Q: The target is a DUF3310 domain-containing protein: MSKRSDLWDAFARSVRDHINDYTVPQYGDYPDDLLEEFSAENCVRAIEKYVRRYGKNSRPGQAQLDMLKIAHYASEAYRKMGEENG

The starting design is a 76-residue minibinder: MKSKAFEILEEFAEKFGEFIKAIANGKSEEELKKILKEAIKILKKLLKEYKESGESDEESIKGAKRFINYLSKFVN

In silico complex, binder last:
């Protein structure tokens, strides 16, 4: 297995773990969680917040956490945009 | 009414969300790299709009640059 493939697997696992370990217990699970109340637009505004501040705080792990938040809100925005397309 | 920058951000959110869904669905590294490259291209479009519009501060431009550089590690 290539190092690049291992890097992708680790990245994918961290995204999935963040959703399951931090977001769901803190905000609940689909469909009755606080994120269900967020519009796609609100998710995009959250993404902008984290993109604009990305890497500003150089504390170890902070940039990865910000990336994980962007990933989470993007997945929610994507799902909600699909629903609004109806 | 939406600003041009916000419309680009919506485009990014959709593509990056597609990328995250592709990760969750176990897509190949080749497919993931392709989608991520497209998302990075949209971020570069956002960065250009931030610079040209004059409505974004220097810190926001630096943040977008740092995020683009980070994501680019996975496709280069």
């Amino acid at each position: 297995m290539s190092k690049r493939s291992d890097l992708w697997d680790a990245f994918a696992r961290s995204v999935r773990d963040h959703i399951n370990d931090y977001t769901v217990p803190q905000y609940g699970d689909y469909p009755d969680d606080l994120l269900e109340e967020f519009s796609a637009e609100n998710c995009v505004r959250a993404i902008e917040k984290y993109v604009r501040r990305y890497g500003k705080n150089s504390r170890p792990g902070q940039a990865q956490l910000d990336m994980l938040k962007i990933a989470h809100y993007a997945s929610e925005a994507y799902r909600k945009m699909g629903e609004e397309n109806g | 009414m939406k600003s041009k920058a916000f419309e680009i951000l919506e485009e990014f959110a959709e593509k990056f969300g597609e990328f995250i869904k592709a990760i969750a669905n176990g897509k190949s590294e080749e497919e993931l790299k392709k989608i991520l490259k497209e998302a990075i291209k949209i971020l570069k479009k956002l960065l250009k709009e931030y610079k040209e519009s004059g409505e974004s501060d220097e810190e926001s431009i630096k943040g977008a640059k740092r995020f683009i550089n980070y994501l680019s590690k996975f496709v280069n």

Where do they meet?

A: On a mostly helical target surface. Binder helix 1 runs from target Val44 past Ala74 and Tyr78 to Phe11, helix 2 covers target Trp8, and helix 3 lies against target Val51, Tyr54 and Met67. All structures and binding effects here are computed predictions, not laboratory measurements. Each candidate is built on the baseline, the best design so far.

Q: What's the likely effect of E14I+E29D+Y70F?

A: A predicted loss in binding. Binder Ile14 and Phe70 keep their predecessors' contacts, but the shorter Asp29 leaves target Trp8 for Arg4, and binder Phe74 loses target Phe11. Reduced packing around those aromatic rings may be the cost. The starting design remains the baseline.

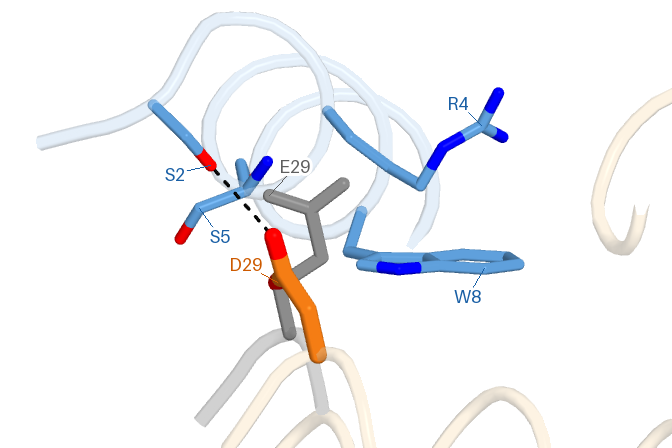
E29D beside target Arg4, Ser5 and Trp8, with the old side chain gray, the new one orange and target residues blue. Here and below, any dashes link polar atoms that lie close in one sampled model; some don't hold up in repeat predictions, and the text doesn't count them.

Q: Is E18Q+I20V an improvement over the baseline?

A: Yes, a predicted improvement, and both substitutions carry forward. Binder Gln18 rests against target Tyr78 as glutamate does. Binder Val20 keeps isoleucine's partners, target Val15 and Ala71, and adds Ile19 and Ser75, while binder Ile23 gains a backbone hydrogen bond to target Arg16. The smaller valine may let the helix settle closer, though neither substitution is tested alone.

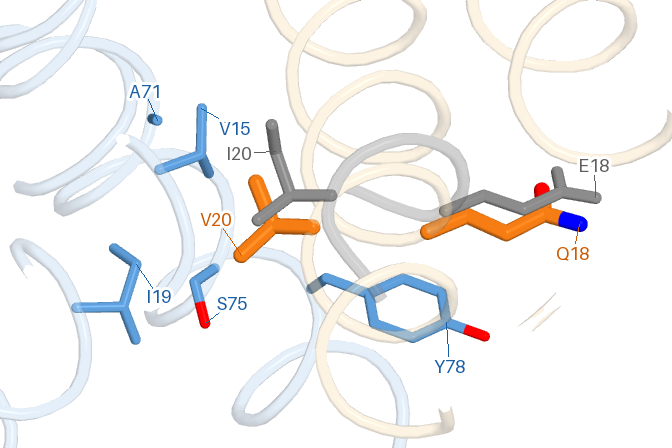
I20V and E18Q with target Val15, Ile19, Ala71, Ser75 and Tyr78.

Q: How does Y50W+F67Y compare with the baseline?

A: It probably underperforms, so it is dropped. Binder Trp50 makes fuller contact with target Arg52, and binder Tyr67 keeps the same neighbors, target Val51, Tyr54, Met67 and Ile70. Its added hydroxyl may be poorly suited to that largely nonpolar pocket.

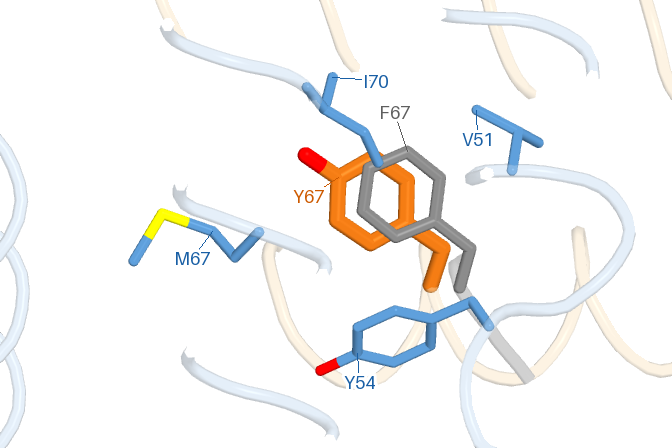
F67Y among target Val51, Tyr54, Met67 and Ile70.

Q: What is F6L+E10Q+E14D likely to do?

A: A large loss in binding is expected, so the baseline stays. Binder Gln10 preserves its contacts, but Leu6 no longer reaches target Val44, and binder Asp14 loses target Met81. Shortening two side chains plausibly loosens this stretch of helix 1.

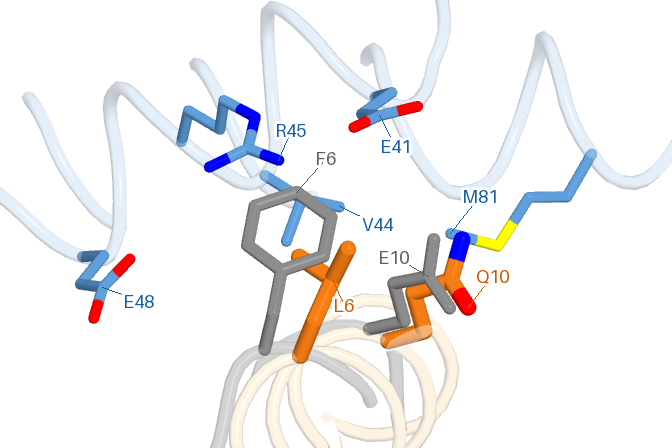
F6L and E10Q near target Glu41, Val44, Arg45 and Met81.

Q: Does G63M+R66M improve on the baseline?

A: No, it's a large predicted step backward, with no reliable placement on the target. In the baseline, binder Arg66 hydrogen-bonds to the backbone of target Tyr54, which methionine's side chain cannot do. Binder Gly63 grazes target Val51, Arg52 and Tyr54, so a long side chain there may also collide.

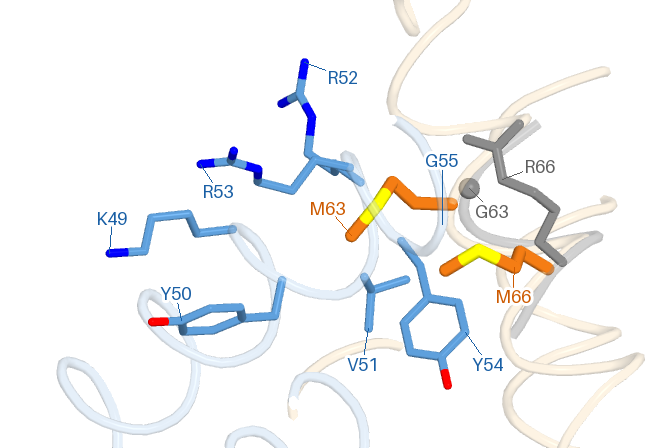
R66M and G63M overlaid on the baseline pose, near target Val51, Arg52, Tyr54 and Gly55.

Q: Evaluate E29R+L46I against the baseline.

A: It probably underperforms by a wide margin and is set aside. Binder Arg29 trades packing against target Trp8 for a hydrogen bond to Ser5 and a salt bridge with Asp9. Binder Ile46 loses leucine's glancing contact with target Val51, and binder Val20 loses target Val15 and Ile19. The new polar bonds may not repay the lost packing.

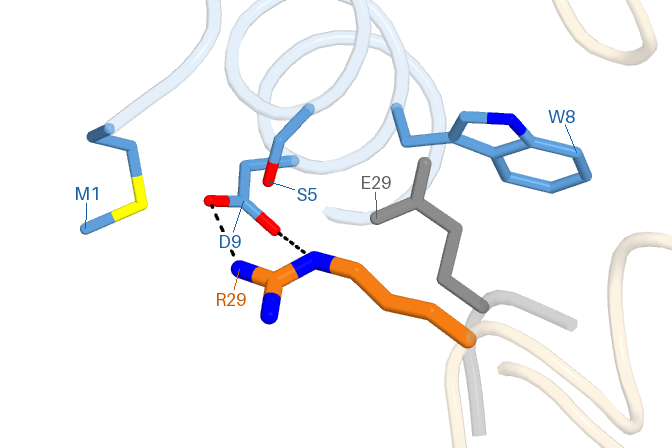
E29R with target Ser5, Trp8 and Asp9.

Q: What's the likely effect of L32S+Y50W+A64I?

A: A predicted gain in binding, making this the new baseline. Binder Trp50 now lies against target Val51 and Arg52, and binder Ile64 against Val51, where the old residues make only marginal contact. Binder Ser32 still meets target Trp8. Better burial of target Val51 is a plausible reason, but Y50W also appears in a losing candidate, so the credit belongs to the combination.

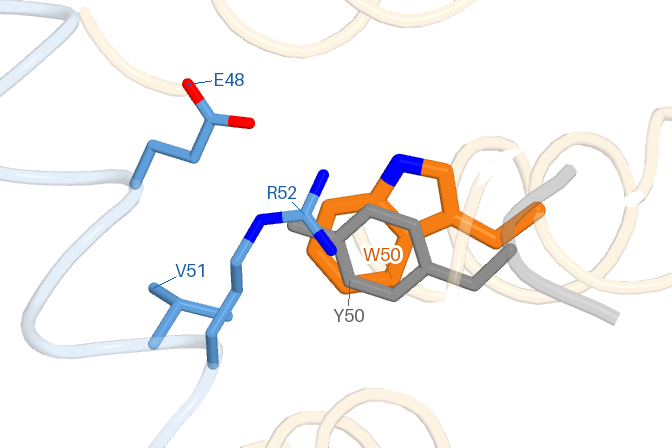
Y50W beside target Glu48, Val51 and Arg52.

Q: Is L9H+I23K an improvement?

A: No, it's predicted to be far worse, and its bound arrangement is uncertain. The baseline's Leu9 contacts target Val44 and Glu48, and its Ile23 contacts target Trp8, Ala12, Val15 and Arg16. Both replacements are more polar, and lysine would bring a positive charge near that arginine.

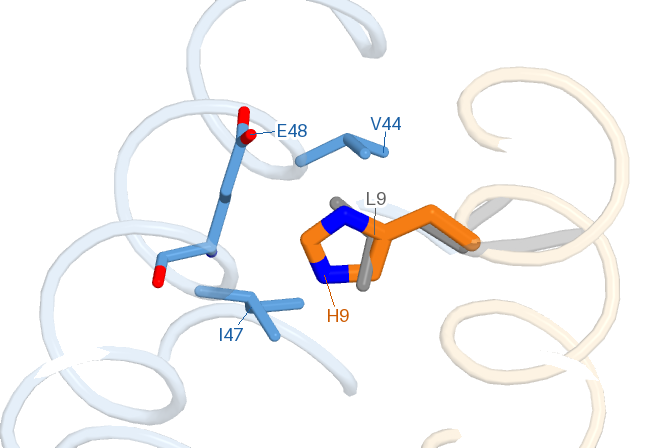
L9H overlaid on the baseline pose, near target Val44, Ile47 and Glu48.

Q: How does E10D+F19V measure up?

A: It probably falls far short of the baseline, and no dependable complex emerges. Binder Glu10 spans target Val44 and Met81, while binder Phe19 meets the rings of target Trp8 and Phe11. The shorter replacements may leave gaps at both places.

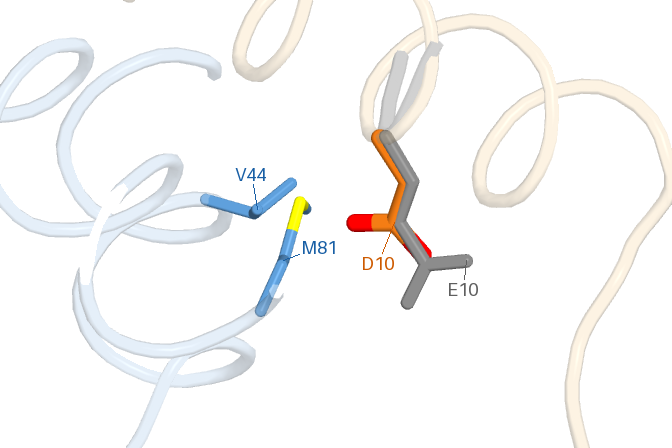
E10D overlaid on the baseline pose, beside target Val44 and Met81.

Q: What should I expect from F6W+I23N+Y70D?

A: A loss in binding is predicted, so none is kept. Binder Trp6 retains phenylalanine's partners. Binder Asn23 hydrogen-bonds to target Arg16 and the Ala12 backbone but gives up Trp8 and Val15. Binder Asp70 hydrogen-bonds to target Tyr54 but gives up Ala63 and Met67. Again, polar bonds seem a poor exchange for nonpolar contact.

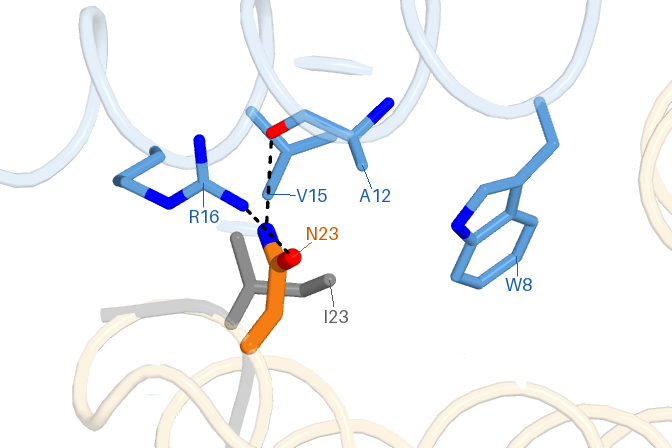
I23N among target Trp8, Ala12, Val15 and Arg16.

Q: Is F6Y+F16W+F67L better than the baseline?

A: No, it's a large predicted setback. Binder Tyr6 keeps its contacts, Trp16 shifts from target Ile70 to Met67, and binder Leu67 loses that methionine. Binder Val20 also loses target Val15 and Ala71, suggesting that the bulky tryptophan may push helix 1 outward.

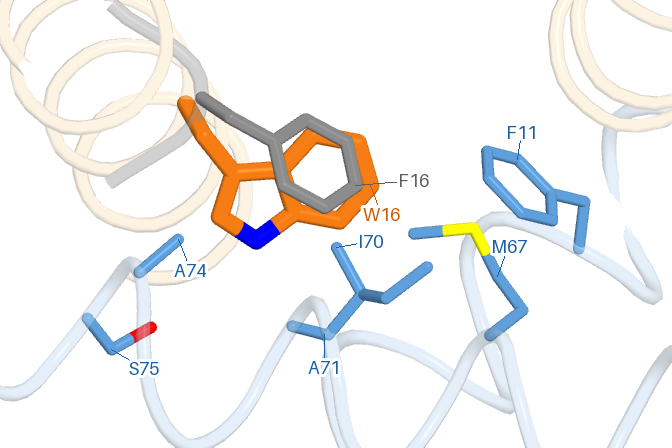
F16W near target Met67, Ile70, Ala71 and Ala74.

Q: Evaluate W50F+Y70R.

A: It probably does much worse than the baseline, with no trustworthy pose to inspect. Phenylalanine offers target Val51 and Arg52 less surface than binder Trp50 does. Arginine would put a charge where binder Tyr70 covers target Tyr54, Ala63 and Met67. Either could contribute.

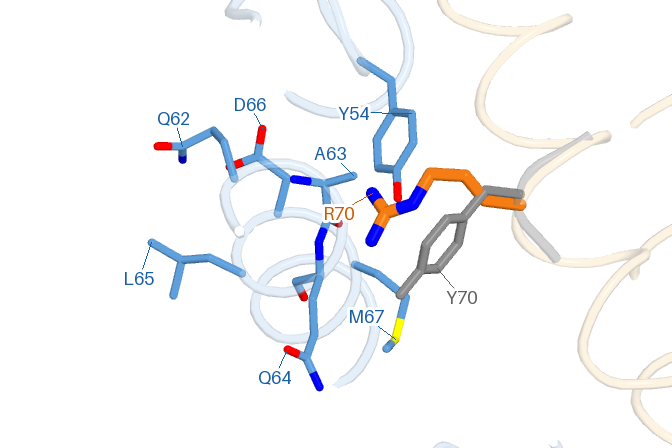
Y70R overlaid on the baseline pose, near target Tyr54, Ala63 and Met67.

Q: What's the likely effect of K33V+F67L?

A: A predicted loss in binding, so the baseline holds. Binder Val33 still touches target Trp8, and binder Leu67 keeps phenylalanine's partners. With both gains and losses elsewhere, the contacts don't clearly explain the result.

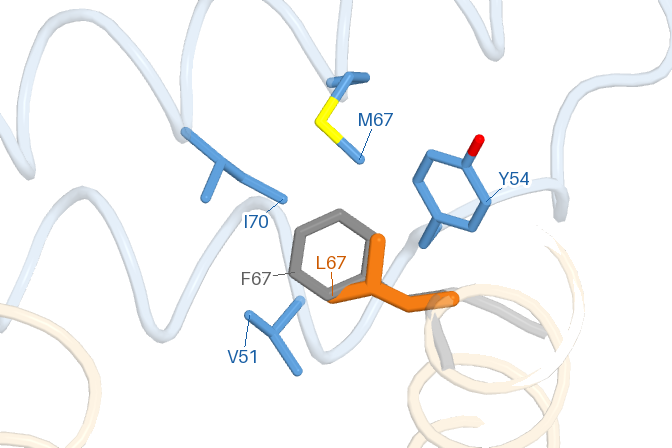
F67L among target Val51, Tyr54, Met67 and Ile70.

Q: Does F16M+W50Q+E59Y improve on the baseline?

A: No, it's expected to be a large step backward. Binder Met16 keeps target Ala74 but loses Ile70 and Ala71. Binder Gln50 replaces packing against target Val51 and Arg52 with a hydrogen bond to that arginine, while binder Ser60 loses its own bond to it. Binder Tyr59 makes firmer contact with target Lys56, apparently too little compensation.

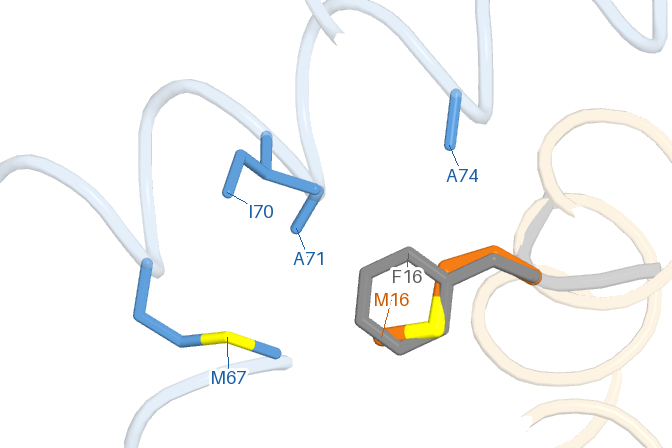
F16M with target Met67, Ile70, Ala71 and Ala74.

Q: How does V20A+I64L compare?

A: It probably matches the baseline, which stays in place. Binder Ala20 keeps only target Ile19, losing Val15, Ala71 and Ser75, while binder Leu64 still covers target Val51. Binder position 20 seems to tolerate a smaller residue, at least in this pairing.

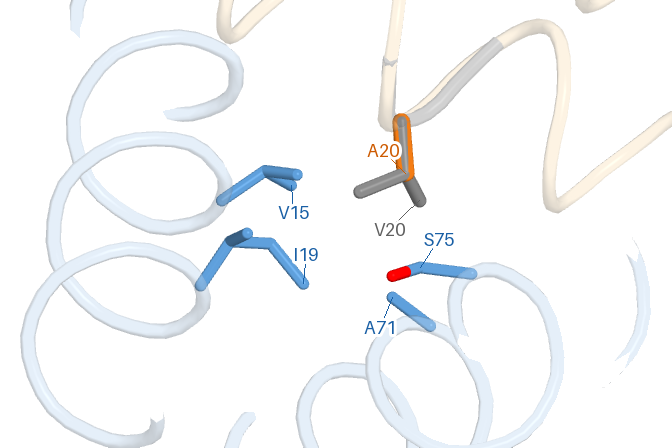
V20A with target Val15, Ile19, Ala71 and Ser75.

Q: What is G17F+E29T likely to do?

A: The prediction is a large loss in binding, with no well-defined complex, so the candidate is dropped. Binder Gly17 lies close to target Ala74, Ser75 and Tyr78, perhaps leaving no room for a ring. Replacing binder Glu29 removes a negative charge near target Asp9, but may sacrifice contact with Trp8.

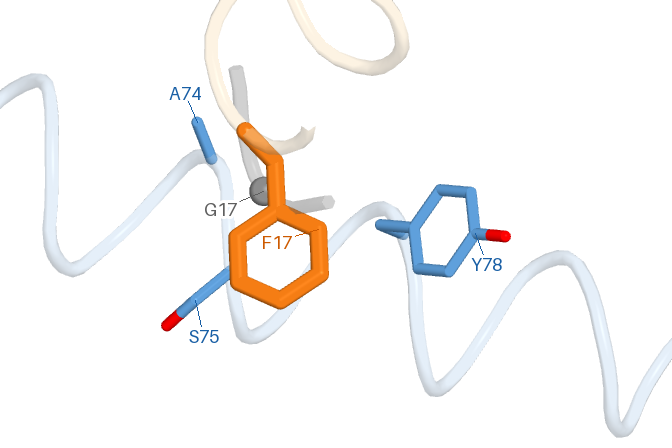
G17F facing target Ala74, Ser75 and Tyr78.

Q: Is A13K+G17Q an improvement?

A: No, it's predicted to be far worse, and the binder cannot be placed reliably. Binder Ala13 skims target Val44, Ile47, Ala74, Ala77 and Met81, one helical turn from binder Gly17. Long polar side chains here could wedge the two proteins apart.

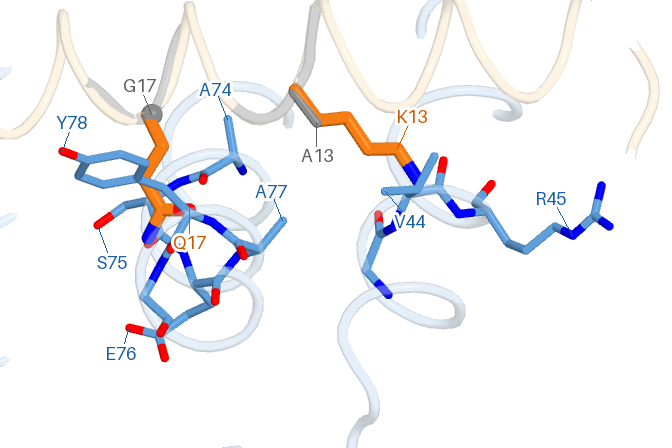
G17Q and A13K overlaid on the baseline pose, near target Val44, Ala74, Ala77 and Tyr78.

Q: Evaluate F16D+I23E against the baseline.

A: It probably underperforms badly, again without a convincing pose. Binder Phe16 covers target Ile70, Ala71 and Ala74, and binder Ile23 also has mostly nonpolar partners. Burying carboxylates there would presumably be costly, even with target Arg16 nearby.

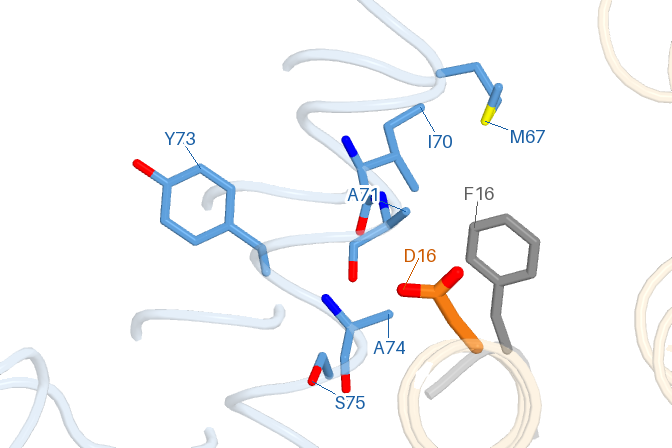
F16D overlaid on the baseline pose, near target Ile70, Ala71 and Ala74.

Q: Which design is best overall?

A: The one carrying E18Q+I20V+L32S+Y50W+A64I, predicted to bind far better than the start and with a confidently modelled interface: MKSKAFEILEEFAEKFGQFVKAIANGKSEEESKKILKEAIKILKKLLKEWKESGESDEESIKGIKRFINYLSKFVN

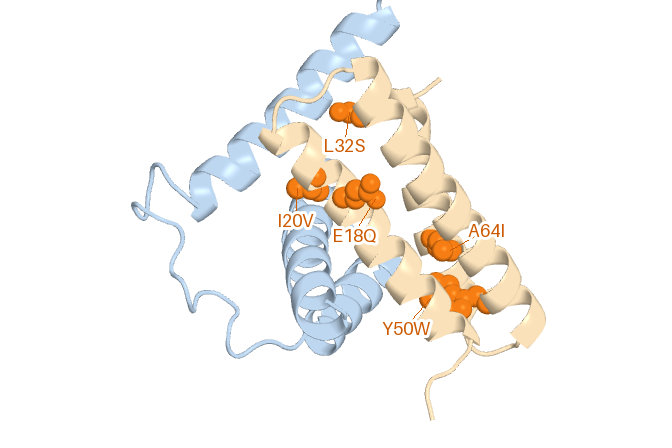
The final complex, with the target pale blue, the binder pale orange and side chains that differ from the start as orange spheres.

Q: What does this target want from a binder?

A: The predictions favor broad nonpolar packing, though every candidate combines substitutions, so single-position preferences are inferences. On binder helix 1, they favor Phe6 and Leu9 over target Val44, Phe16 over target Ile70 and Ala71, and Phe19 and Ile23 around target Trp8. Binder positions 13 and 17 appear to need tiny residues, 20 suits valine or alanine, and the long glutamates at 10 and 14 reach target Met81.

On the other helices, they favor binder Trp50 and an isoleucine or leucine at 64 around target Val51, binder Phe67 and Tyr70 against target Tyr54 and Met67, and binder Glu29 beside target Trp8. Binder Arg66 supplies a hydrogen bond to the target backbone. They disfavor bulk at binder positions 13, 17 and 63, charges on the nonpolar patches, and giving up packing for extra hydrogen bonds or salt bridges.